# Designing an antibody against a clamp loader subunit

The target is the clamp loader small subunit of Shirahamavirus PTm1, possibly just one domain of it.

Target sequence: MNNQNELIDQIDYFPFLRAFWSTDGTYERLTNRAKQAHIRNLWQLLSRDQPQIMQMLNKEYNVAVMDAIHEASKHANRQPQYCYIKARPKNSKTLDRIKKFSPWVVNEFRTSNNLDLKDYEFFCDIEPDLVIASMDAIEKTLQQVKKPKKTKR

Starting antibody Fv, each chain numbered sequentially: VH: EVQLQQPGPVLVKPGASVRMSCKASGYTFTQYDLNWVKQSHGKSLEWIGIIYTDYKKAKYNQKFKGKATLTVDTSSSTAYMELNSLTSEDSAVYYCTRFPEGGYNEDGKDYWGQGTSVTVSS VL: DVVLTQTPLSLPVNIGDQASISCKSTKSLLAGNGNNYLDWYLQKPGQSPQLLIYLGSNRASGVPDRFSGSGSGTDFTLKISRVEAEDLGVYYCFQDRVGYTFGSGTKLEIK

Here is the predicted structure of the unmutated complex.
């Protein structure tokens, strides 16, 4: 079983969220370091709909609380993915910005974060500002690479 | 208060092995990973590897695979590094360190041992 | 593999001068959570390294406000607004987004 059980100590935020709500074993391969990097963002995200989590967290066992929530999500009476969080209505400015990204920017964002279309749409709902910021950065980089250089004068 | 204690200087012969300790105190040992860093005299810092204290597993810089072995004893809150087949190129100061966590869980604090100086000479 | 290139390698200054050190990465250090995974360390003579700046621009606990970090993605700068004698030593940038890499170091020394 080559590298399937290898520990993951560095993971970006969106792949981390995907792993948190996944049942494919990826979350169980994450080290404490990998989880610690994202605990505040995840905690803030979950506390929007689950305010009791605010009362449970402290610095010494934040990871244990998140591990327990991950385990509980596997036993929900519906698909476990994206439990304990509700999609948020986006304001019209946010919706307009998201719709204006080119398919190439969206594809690069999805590919670099290993997201299928369903994951992408959900993350646009729950973390729209971070998704927009990531895609803005990708768009800026692609524009810099594709800017024509004046080779004639 | 968080402390990482390392032993003082050691003198070893080529071909031997050395095992050095890093005793942690002031925090829950298994909640943070430990890193090892090499600094040869007059040279930059090199990352050797990380020991995942909860899992008792290590990941290494490719340059140090086969040279360094990282282990832990969680009951004594102590990490160990063993260097084998020592040569003069292994003469360096070796630090254990708890890097600042790359997320929101820390107030931007790092902790370093004082370093163990290893001198390999005939 | 990420390479961090620091410039200059040696930076002679007078006390009170401004100092500026560059660190360039071969890969972007900006993650999806909006953080840049680039730290700055100072190693004073005879001491262990100590953290100055984390996540691109945040001062570590106890670090004077004359130190500032800036930049994003692949280009980062550490600035010291007024160099003091206690600032002398070797400065390293460090990244932990893709593997773990130290820069080559910049020695800050008196002219």
């Amino acid at each position: 079983m080559n590298n399937q059980n290898e520990l993951i100590d560095q993971i970006d935020y969106f792949p981390f969220l995907r792993a948190f709500w996944s049942t494919d074993g990826t979350y169980e391969r994450l080290t404490n370091r990998a989880k610690q990097a994202h605990i505040r963002n995840l905690w803030q995200l979950l506390s929007r709909d689950q305010p009791q989590i605010m009362q449970m967290l402290n610095k010494e066992y934040n990871v244990a609380v998140m591990d327990a929530i991950h385990e509980a999500s596997k036993h929900a009476n519906r698909q476990p993915q994206y439990c304990y969080i509700k999609a948020r209505p986006k304001n019209s400015k946010t919706l307009d910005r998201i719709k204006k990204f080119s398919p190439w920017v969206v594809n690069e964002f999805r590919t670099s974060n290993n997201l299928d279309l369903k994951d992408y749409e959900f993350f646009c709902d729950i973390e729209p500002d971070l998704v927009i910021a990531s895609m803005d950065a990708i768009e800026k980089t692609l524009q810099q690479v594709k800017k024509p250089k004046k080779t004639k004068r | 208060e968080v402390q990482l204690q390392q032993p003082g200087p050691v003198l070893v012969k080529p071909g031997a092995s050395v095992r050095m300790s890093c005793k942690a105190s002031g925090y829950t040992f298994t909640q943070y990973d430990l890193n090892w860093v090499k600094q040869s005299h007059g040279k930059s810092l090199e990352w050797i590897g990380i020991i995942y204290t909860d899992y008792k597993k290590a990941k290494y810089n490719q340059k140090f695979k086969g040279k360094a072995t990282l282990t832990v004893d969680t009951s004594s809150s102590t990490a160990y590094m063993e260097l084998n087949s020592l040569t003069s190129e292994d003469s360096a100061v070796y630090y254990c360190t708890r890097f600042p966590e790359g997320g929101y869980n820390e107030d931007g604090k790092d902790y370093w041992g004082q370093g163990t100086s290893v001198t390999v000479s005939s | 593999d990420v390479v961090l290139t620091q410039t200059p390698l040696s930076l002679p200054v007078n006390i009170g001068d401004q100092a500026s050190i560059s660190c360039k990465s071969t890969k972007s250090l900006l993650a999806g959570n909006g953080n840049n995974y680039l730290d700055w360390y100072l190693q004073k003579p005879g001491q262990s390294p100590q953290l100055l700046i984390y996540l691109g621009s945040n001062r570590a606990s106890g670090v004077p406000d004359r130190f500032s970090g800036s930049g994003s993605g692949t280009d980062f700068t550490l600035k010291i607004s007024r160099v003091e004698a206690e600032d002398l030593g070797v400065y390293y940038c460090f990244q932990d987004r893709v593997g773990y890499t130290f820069g080559s170091g910049t020695k800050l020394e008196i002219k």

Every structure and outcome here is a computed prediction, with no laboratory measurement behind it.

## 1. Heavy 33 and 105

Is predicted binding enhanced by mutating heavy aspartate 33 to alanine (CDR-H1) and asparagine 105 to serine (CDR-H3)?

Result: No, diminished. Neither this variant nor the starting design docks convincingly, so contacts cannot explain the decline. The start remains the working design.

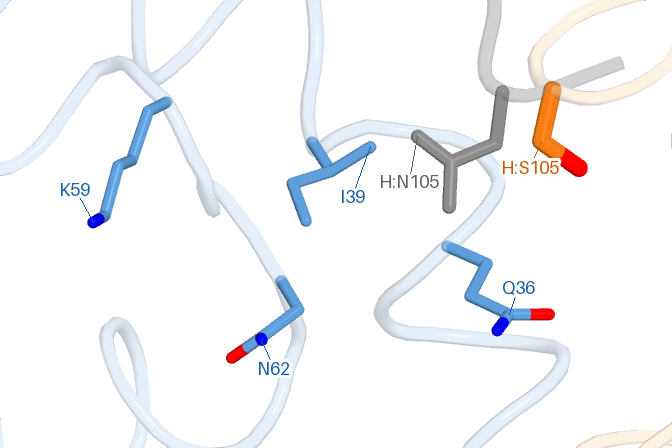
Heavy asparagine 105 to serine with target Gln36, Ile39 and Asn62; old side chains are gray, new ones orange and target residues blue. Throughout, dashed lines are the polar contacts of just the one model drawn; the text counts only contacts that most of the models share.

## 2. Light 100

Is the variant changing light tyrosine 100 to leucine (CDR-L3) predicted to bind less or more avidly than the working design?

Result: Less avidly. Leucine lacks the ring and hydroxyl, but with neither design reliably placed, the cause is unclear. The tyrosine stays.

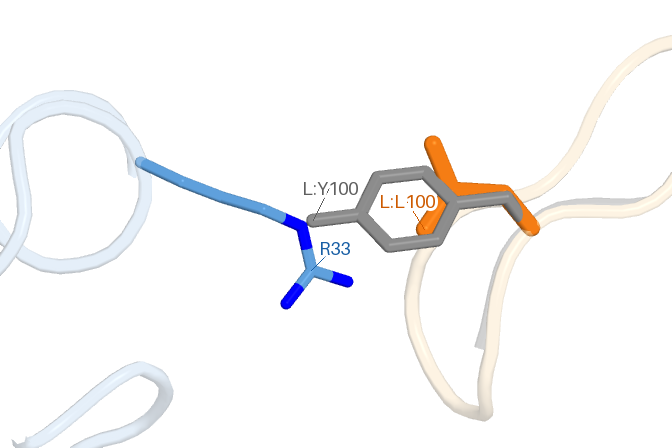
Light tyrosine 100 to leucine, overlaid beside target Arg33.

## 3. Heavy 104

In what direction, if any, does heavy tyrosine 104 to lysine (CDR-H3) move predicted binding?

Result: Upward. A credible pose emerges, although the lysine only grazes target Gln36, too little to explain the gain. This becomes the working design.

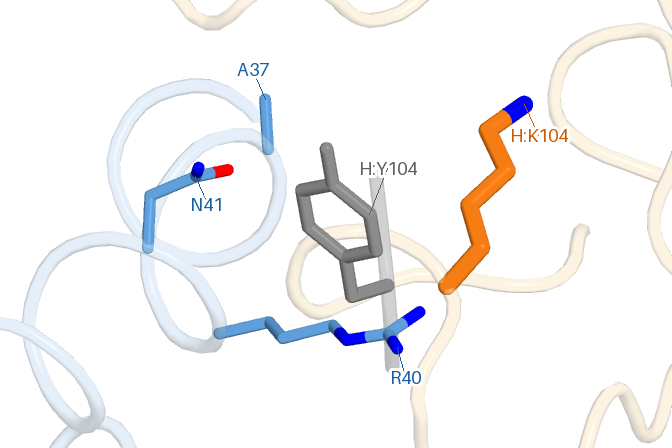
Heavy tyrosine 104 to lysine with target Ala37, Arg40 and Asn41.

## 4. Heavy 59, light 33 and 34

Is predicted affinity likely to rise or fall with heavy lysine 59 to arginine (CDR-H2), plus light asparagine 33 to valine and glycine 34 to methionine (CDR-L1)?

Result: Likely to fall sharply. The pose becomes uncertain, and the variant is dropped. In the working design, heavy Lys59 forms a salt bridge with target Asp9, and light Gly34 brushes Leu130. Light Asn33 rests against target Tyr13 and hydrogen-bonds to His38 and Asn41. Valine's side chain cannot hydrogen-bond, though any of the three mutations could be responsible.

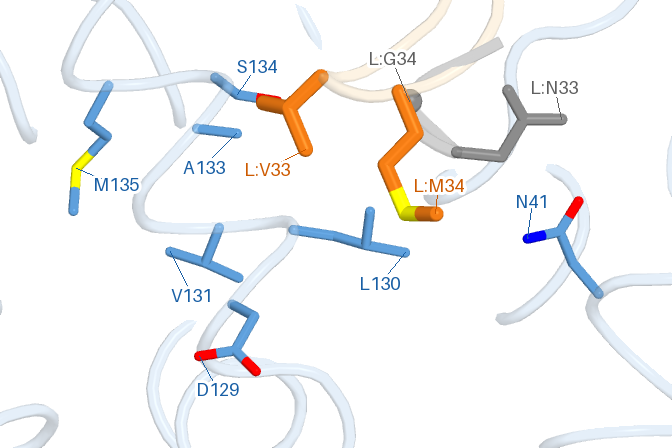
Light asparagine 33 to valine and glycine 34 to methionine, laid on the earlier pose near target Asn41 and Leu130.

## 5. Heavy 52 and 105, light 37

Is predicted binding enhanced by heavy tyrosine 52 to asparagine (CDR-H2), heavy asparagine 105 to threonine and light tyrosine 37 to tryptophan (CDR-L1)?

Result: No, essentially unaltered. Heavy Tyr52 lies against target Leu7, Asp9 and Thr31 and hydrogen-bonds to Asp9; the smaller asparagine keeps only Leu7. Heavy 105 remains peripheral. Light Trp37 trades a hydrogen bond to the target's Ala37 backbone for packing against Arg33 and Ala37.

As the pose shifts, heavy Asp33 moves its bonding from target Arg33 to Asn32, and heavy Tyr55 releases Leu7 and Glu28. Gains may offset losses, and the working design stands.

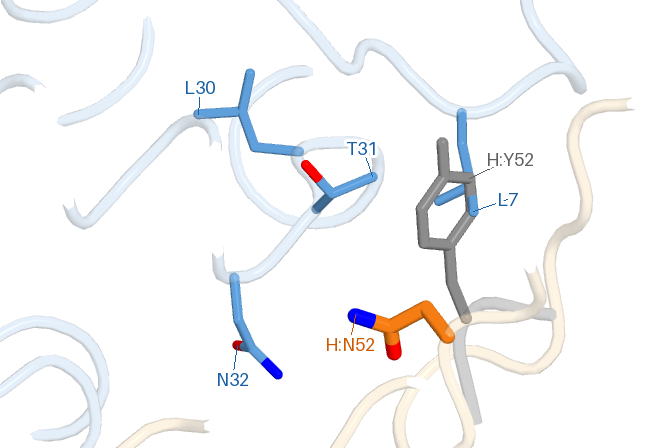
Heavy tyrosine 52 to asparagine, overlaid beside target Leu7 and Thr31.

## 6. Heavy 53, light 34 and 100

With heavy threonine 53 to tyrosine (CDR-H2), light glycine 34 to leucine and light tyrosine 100 to glutamine, is the modelled binding less or more avid?

Result: Far less avid. The variant finds no dependable pose and is discarded. Light Tyr100 ordinarily hydrogen-bonds to target Asp9 and Arg33 and leans on Gln10, a role flexible glutamine may fill poorly. The other mutations add bulk near target Asn32 and Leu130, so crowding is also possible.

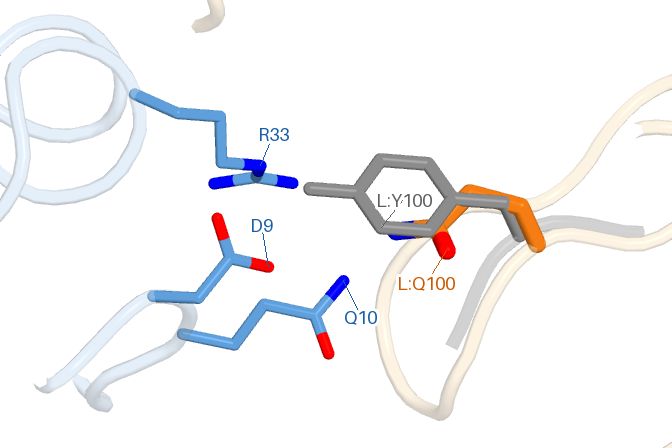
Light tyrosine 100 to glutamine, laid on the earlier pose with target Asp9, Gln10 and Arg33.

## 7. Heavy 32, 52 and 103

Which way does predicted binding move with heavy tyrosine 32 to tryptophan (CDR-H1), tyrosine 52 to glutamate and glycine 103 to valine (CDR-H3)?

Result: Steeply downward. Docking turns unreliable, and nothing is kept. Glutamate would put a negative charge beside target Asp9, inviting repulsion. Heavy Tyr32 and Gly103 only skim the target around Gln36, where larger residues might not fit. These effects cannot be separated.

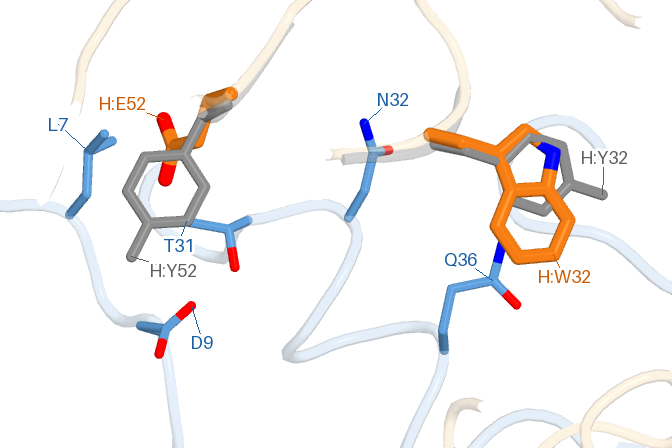
Heavy tyrosine 52 to glutamate and tyrosine 32 to tryptophan, laid on the earlier pose with target Asp9, Asn32 and Gln36.

## 8. Light 96

Is the variant changing light aspartate 96 to asparagine (CDR-L3) expected to gain or lose affinity?

Result: Expected to lose affinity. The aspartate forms a salt bridge with target Arg33, while its backbone hydrogen-bonds to Gln10 and Arg33. Asparagine has a similar shape but no charge, and the pose becomes doubtful. This single mutation suggests that the charge matters, and aspartate stays.

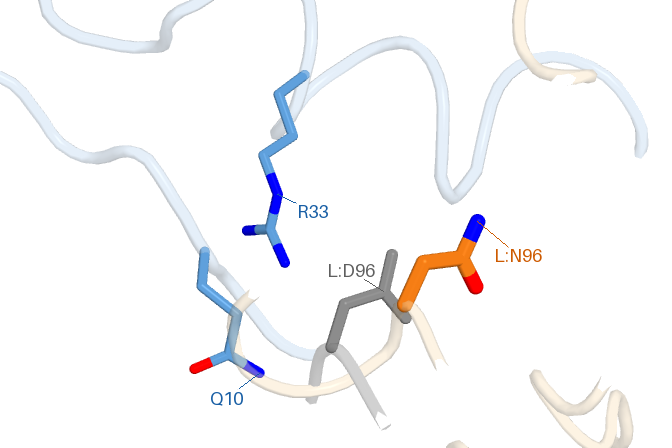
Light aspartate 96 to asparagine with target Gln10 and Arg33.

## 9. Heavy 101 and 104, light 38

Is predicted binding enhanced by heavy glutamate 101 to tyrosine and lysine 104 to tyrosine (CDR-H3), with light leucine 38 to phenylalanine (CDR-L1)?

Result: Yes, enhanced. Heavy Tyr104 reaches beyond the lysine's slight contact, packing against target Asn32, Val63 and Ala64 and pairing backbones with Val63. Heavy 101 still rests on Gln36, and light 38 has no lasting contact either way. Heavy Glu106 also gains a salt bridge to target Arg40. The broader contact may help, but no single mutation can be credited. All three enter the working design.

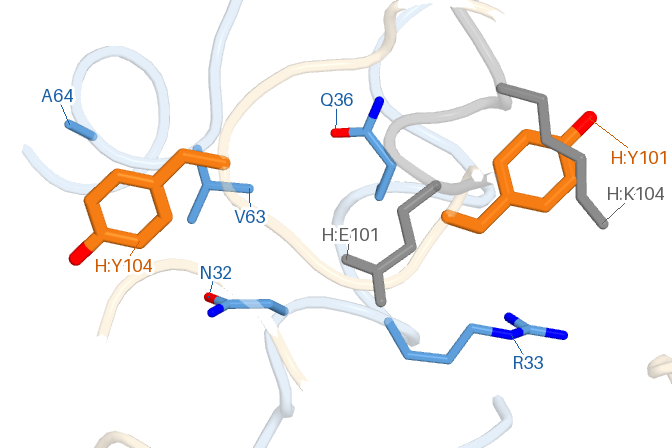
Heavy lysine 104 and glutamate 101 to tyrosine, overlaid with target Asn32, Gln36, Val63 and Ala64.

## 10. Heavy 52 and 106

Do heavy tyrosine 52 to phenylalanine and glutamate 106 to leucine (CDR-H3) make predicted binding less or more avid?

Result: About equally avid. Phenylalanine keeps the packing on target Leu7, Asp9 and Thr31 without the hydrogen bond. Leucine exchanges the Arg40 salt bridge for contact with Gln36. Both polar links look dispensable in this combination, but neither mutation is adopted.

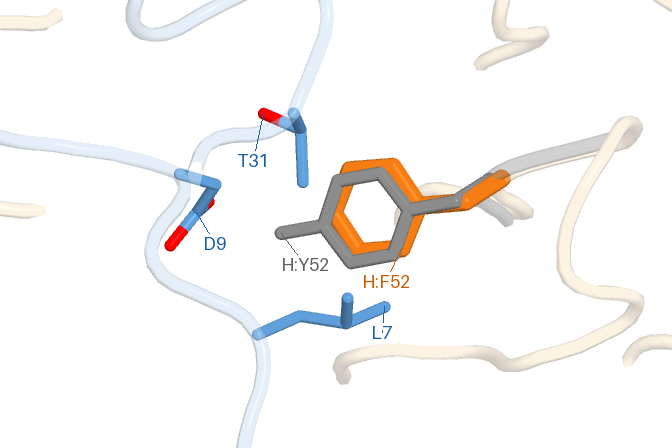
Heavy tyrosine 52 to phenylalanine with target Leu7, Asp9 and Thr31.

## 11. Light 97

In what direction, if any, does light arginine 97 to glutamine (CDR-L3) move predicted binding?

Result: It stays about where it is. A salt bridge with target Asp12 gives way to glancing contacts with Gln10, Asp12 and Arg33. This charge pair apparently contributes little. The working design keeps arginine.

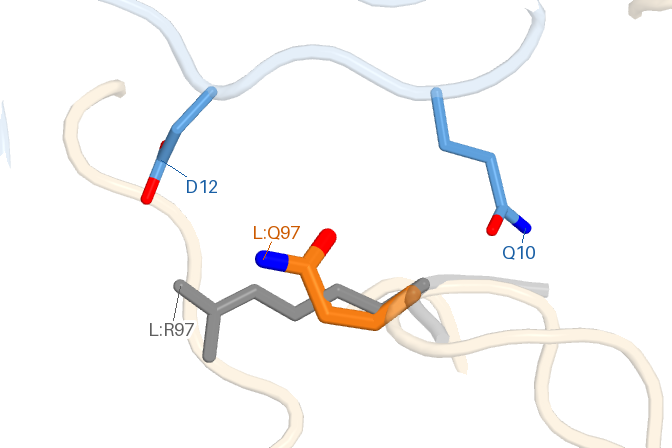
Light arginine 97 to glutamine with target Gln10 and Asp12.

## 12. Heavy 102

Is heavy glycine 102 to glutamine (CDR-H3) likely to raise or lower computed affinity?

Result: Likely to raise it. Glycine scarcely meets target Asn32 and Arg33, whereas glutamine packs against Arg33, plausibly filling spare room. Heavy Lys59 and light Tyr100 lose some packing, yet the mutation is carried forward.

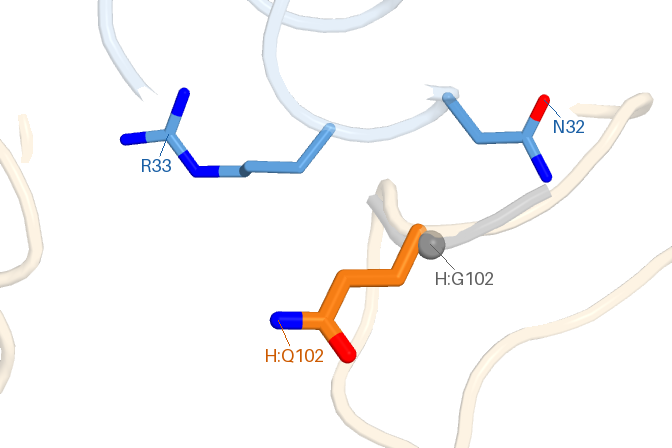
Heavy glycine 102 to glutamine with target Asn32 and Arg33.

## 13. Heavy 56, 101 and 102

Is predicted binding enhanced by heavy lysine 56 to glycine (CDR-H2), tyrosine 101 to glutamate and glutamine 102 to glycine?

Result: No, greatly diminished. No clear pose remains, and the variant is set aside. Reverting heavy 102 removes the side chain packed on target Arg33, which probably contributes. Heavy Tyr101 makes only faint contacts here and Lys56 no persistent ones, so their roles are unresolved.

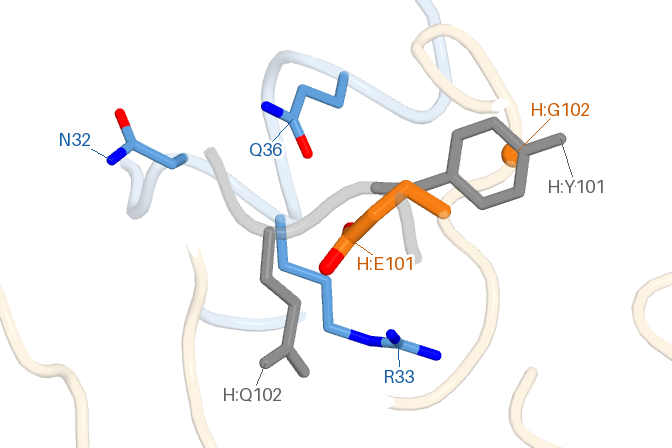
Heavy tyrosine 101 to glutamate and glutamine 102 to glycine with target Asn32, Arg33 and Gln36.

## 14. Heavy 103, light 34

Is the variant with heavy glycine 103 to glutamate and light glycine 34 to aspartate predicted to bind less or more avidly?

Result: Much less avidly. Its placement is unreliable, so both glycines stay. The backbone of heavy Gly103 hydrogen-bonds to target Gln36, and light Gly34 sits near Leu130. Every variant replacing either glycine fares badly, hinting at tight space or special backbone shapes, though neither is changed alone.

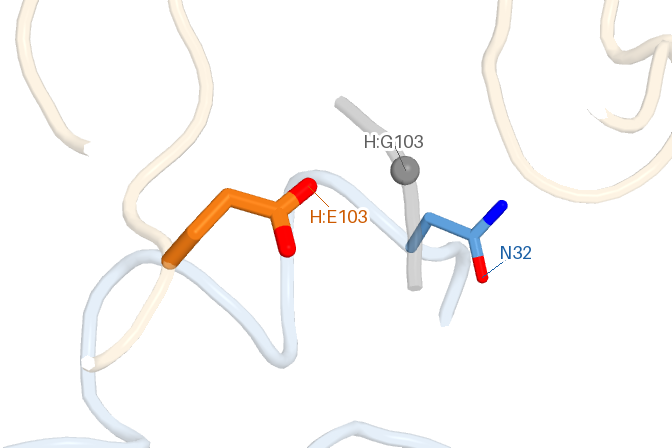
Heavy glycine 103 to glutamate, laid on the earlier pose near target Asn32.

## 15. Heavy 104, light 37

Which way does predicted binding move with heavy tyrosine 104 to lysine and light tyrosine 37 to alanine?

Result: Upward. The pose shifts, and heavy 104 leaves target Asn32, Gln36, Val63 and Ala64 to lie against Asn58 and Tyr61. The shortened light 37 loses its hold on target Ala37. Heavy Gln102 stops packing on Arg33, and heavy Gly103 and Asn105 lose hydrogen bonds.

In return, heavy Asp33 forms a salt bridge with target Arg33, and the heavy Gln31 backbone bonds to Asn32. The gain may come from this overall resettling, and both mutations are kept.

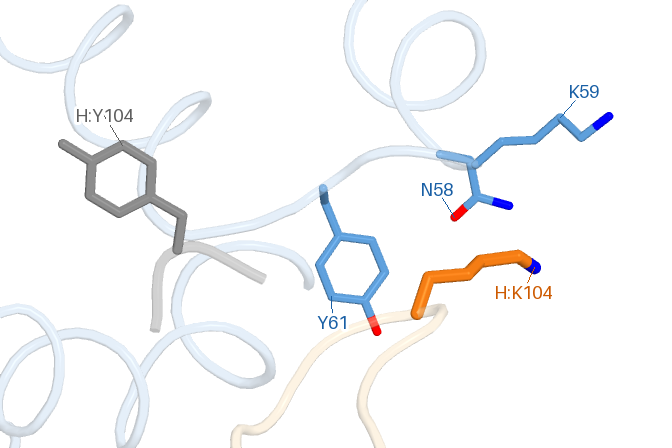
Heavy tyrosine 104 to lysine, overlaid with target Asn58, Lys59 and Tyr61.

## What the predictions favor

The last variant is the best overall, predicted to bind far better than the start, with moderate confidence in its interface. It differs by heavy Tyr101, Gln102 and Lys104 and light Ala37 and Phe38.

Final sequences: VH: EVQLQQPGPVLVKPGASVRMSCKASGYTFTQYDLNWVKQSHGKSLEWIGIIYTDYKKAKYNQKFKGKATLTVDTSSSTAYMELNSLTSEDSAVYYCTRFPYQGKNEDGKDYWGQGTSVTVSS VL: DVVLTQTPLSLPVNIGDQASISCKSTKSLLAGNGNNAFDWYLQKPGQSPQLLIYLGSNRASGVPDRFSGSGSGTDFTLKISRVEAEDLGVYYCFQDRVGYTFGSGTKLEIK

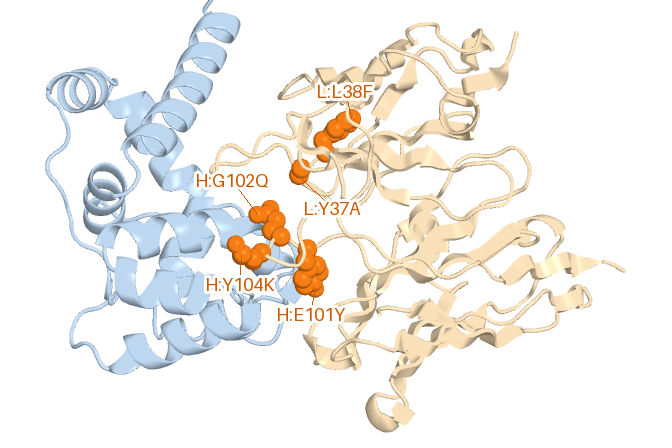
The final complex, target pale blue and antibody pale orange, with side chains that differ from the start as orange spheres.

The predictions favor acidic partners for target Arg33, at light 96 and heavy 33, and another for Arg40 at heavy 107. Along target Asn32 to Ala37, they favor heavy Tyr101 for packing and Gln102 for packing and hydrogen bonds. The best residue at heavy 104 seems to depend on its neighbors.

Around target Leu7, Asp9 and Gln10, the modelled interface uses aromatic rings at heavy 52, heavy 55 and light 100, with heavy Lys59 supplying positive charge. Polar light Asn33 serves target His38 and Asn41. The heavy 52 hydroxyl and the light 97 charge appear optional.

The predictions argue against neutralizing light Asp96 or replacing light Tyr100. More tentatively, since the evidence comes from combined mutations, they discourage an acid facing target Asp9, a hydrophobic residue at light 33, and any side chain at heavy 103 or light 34.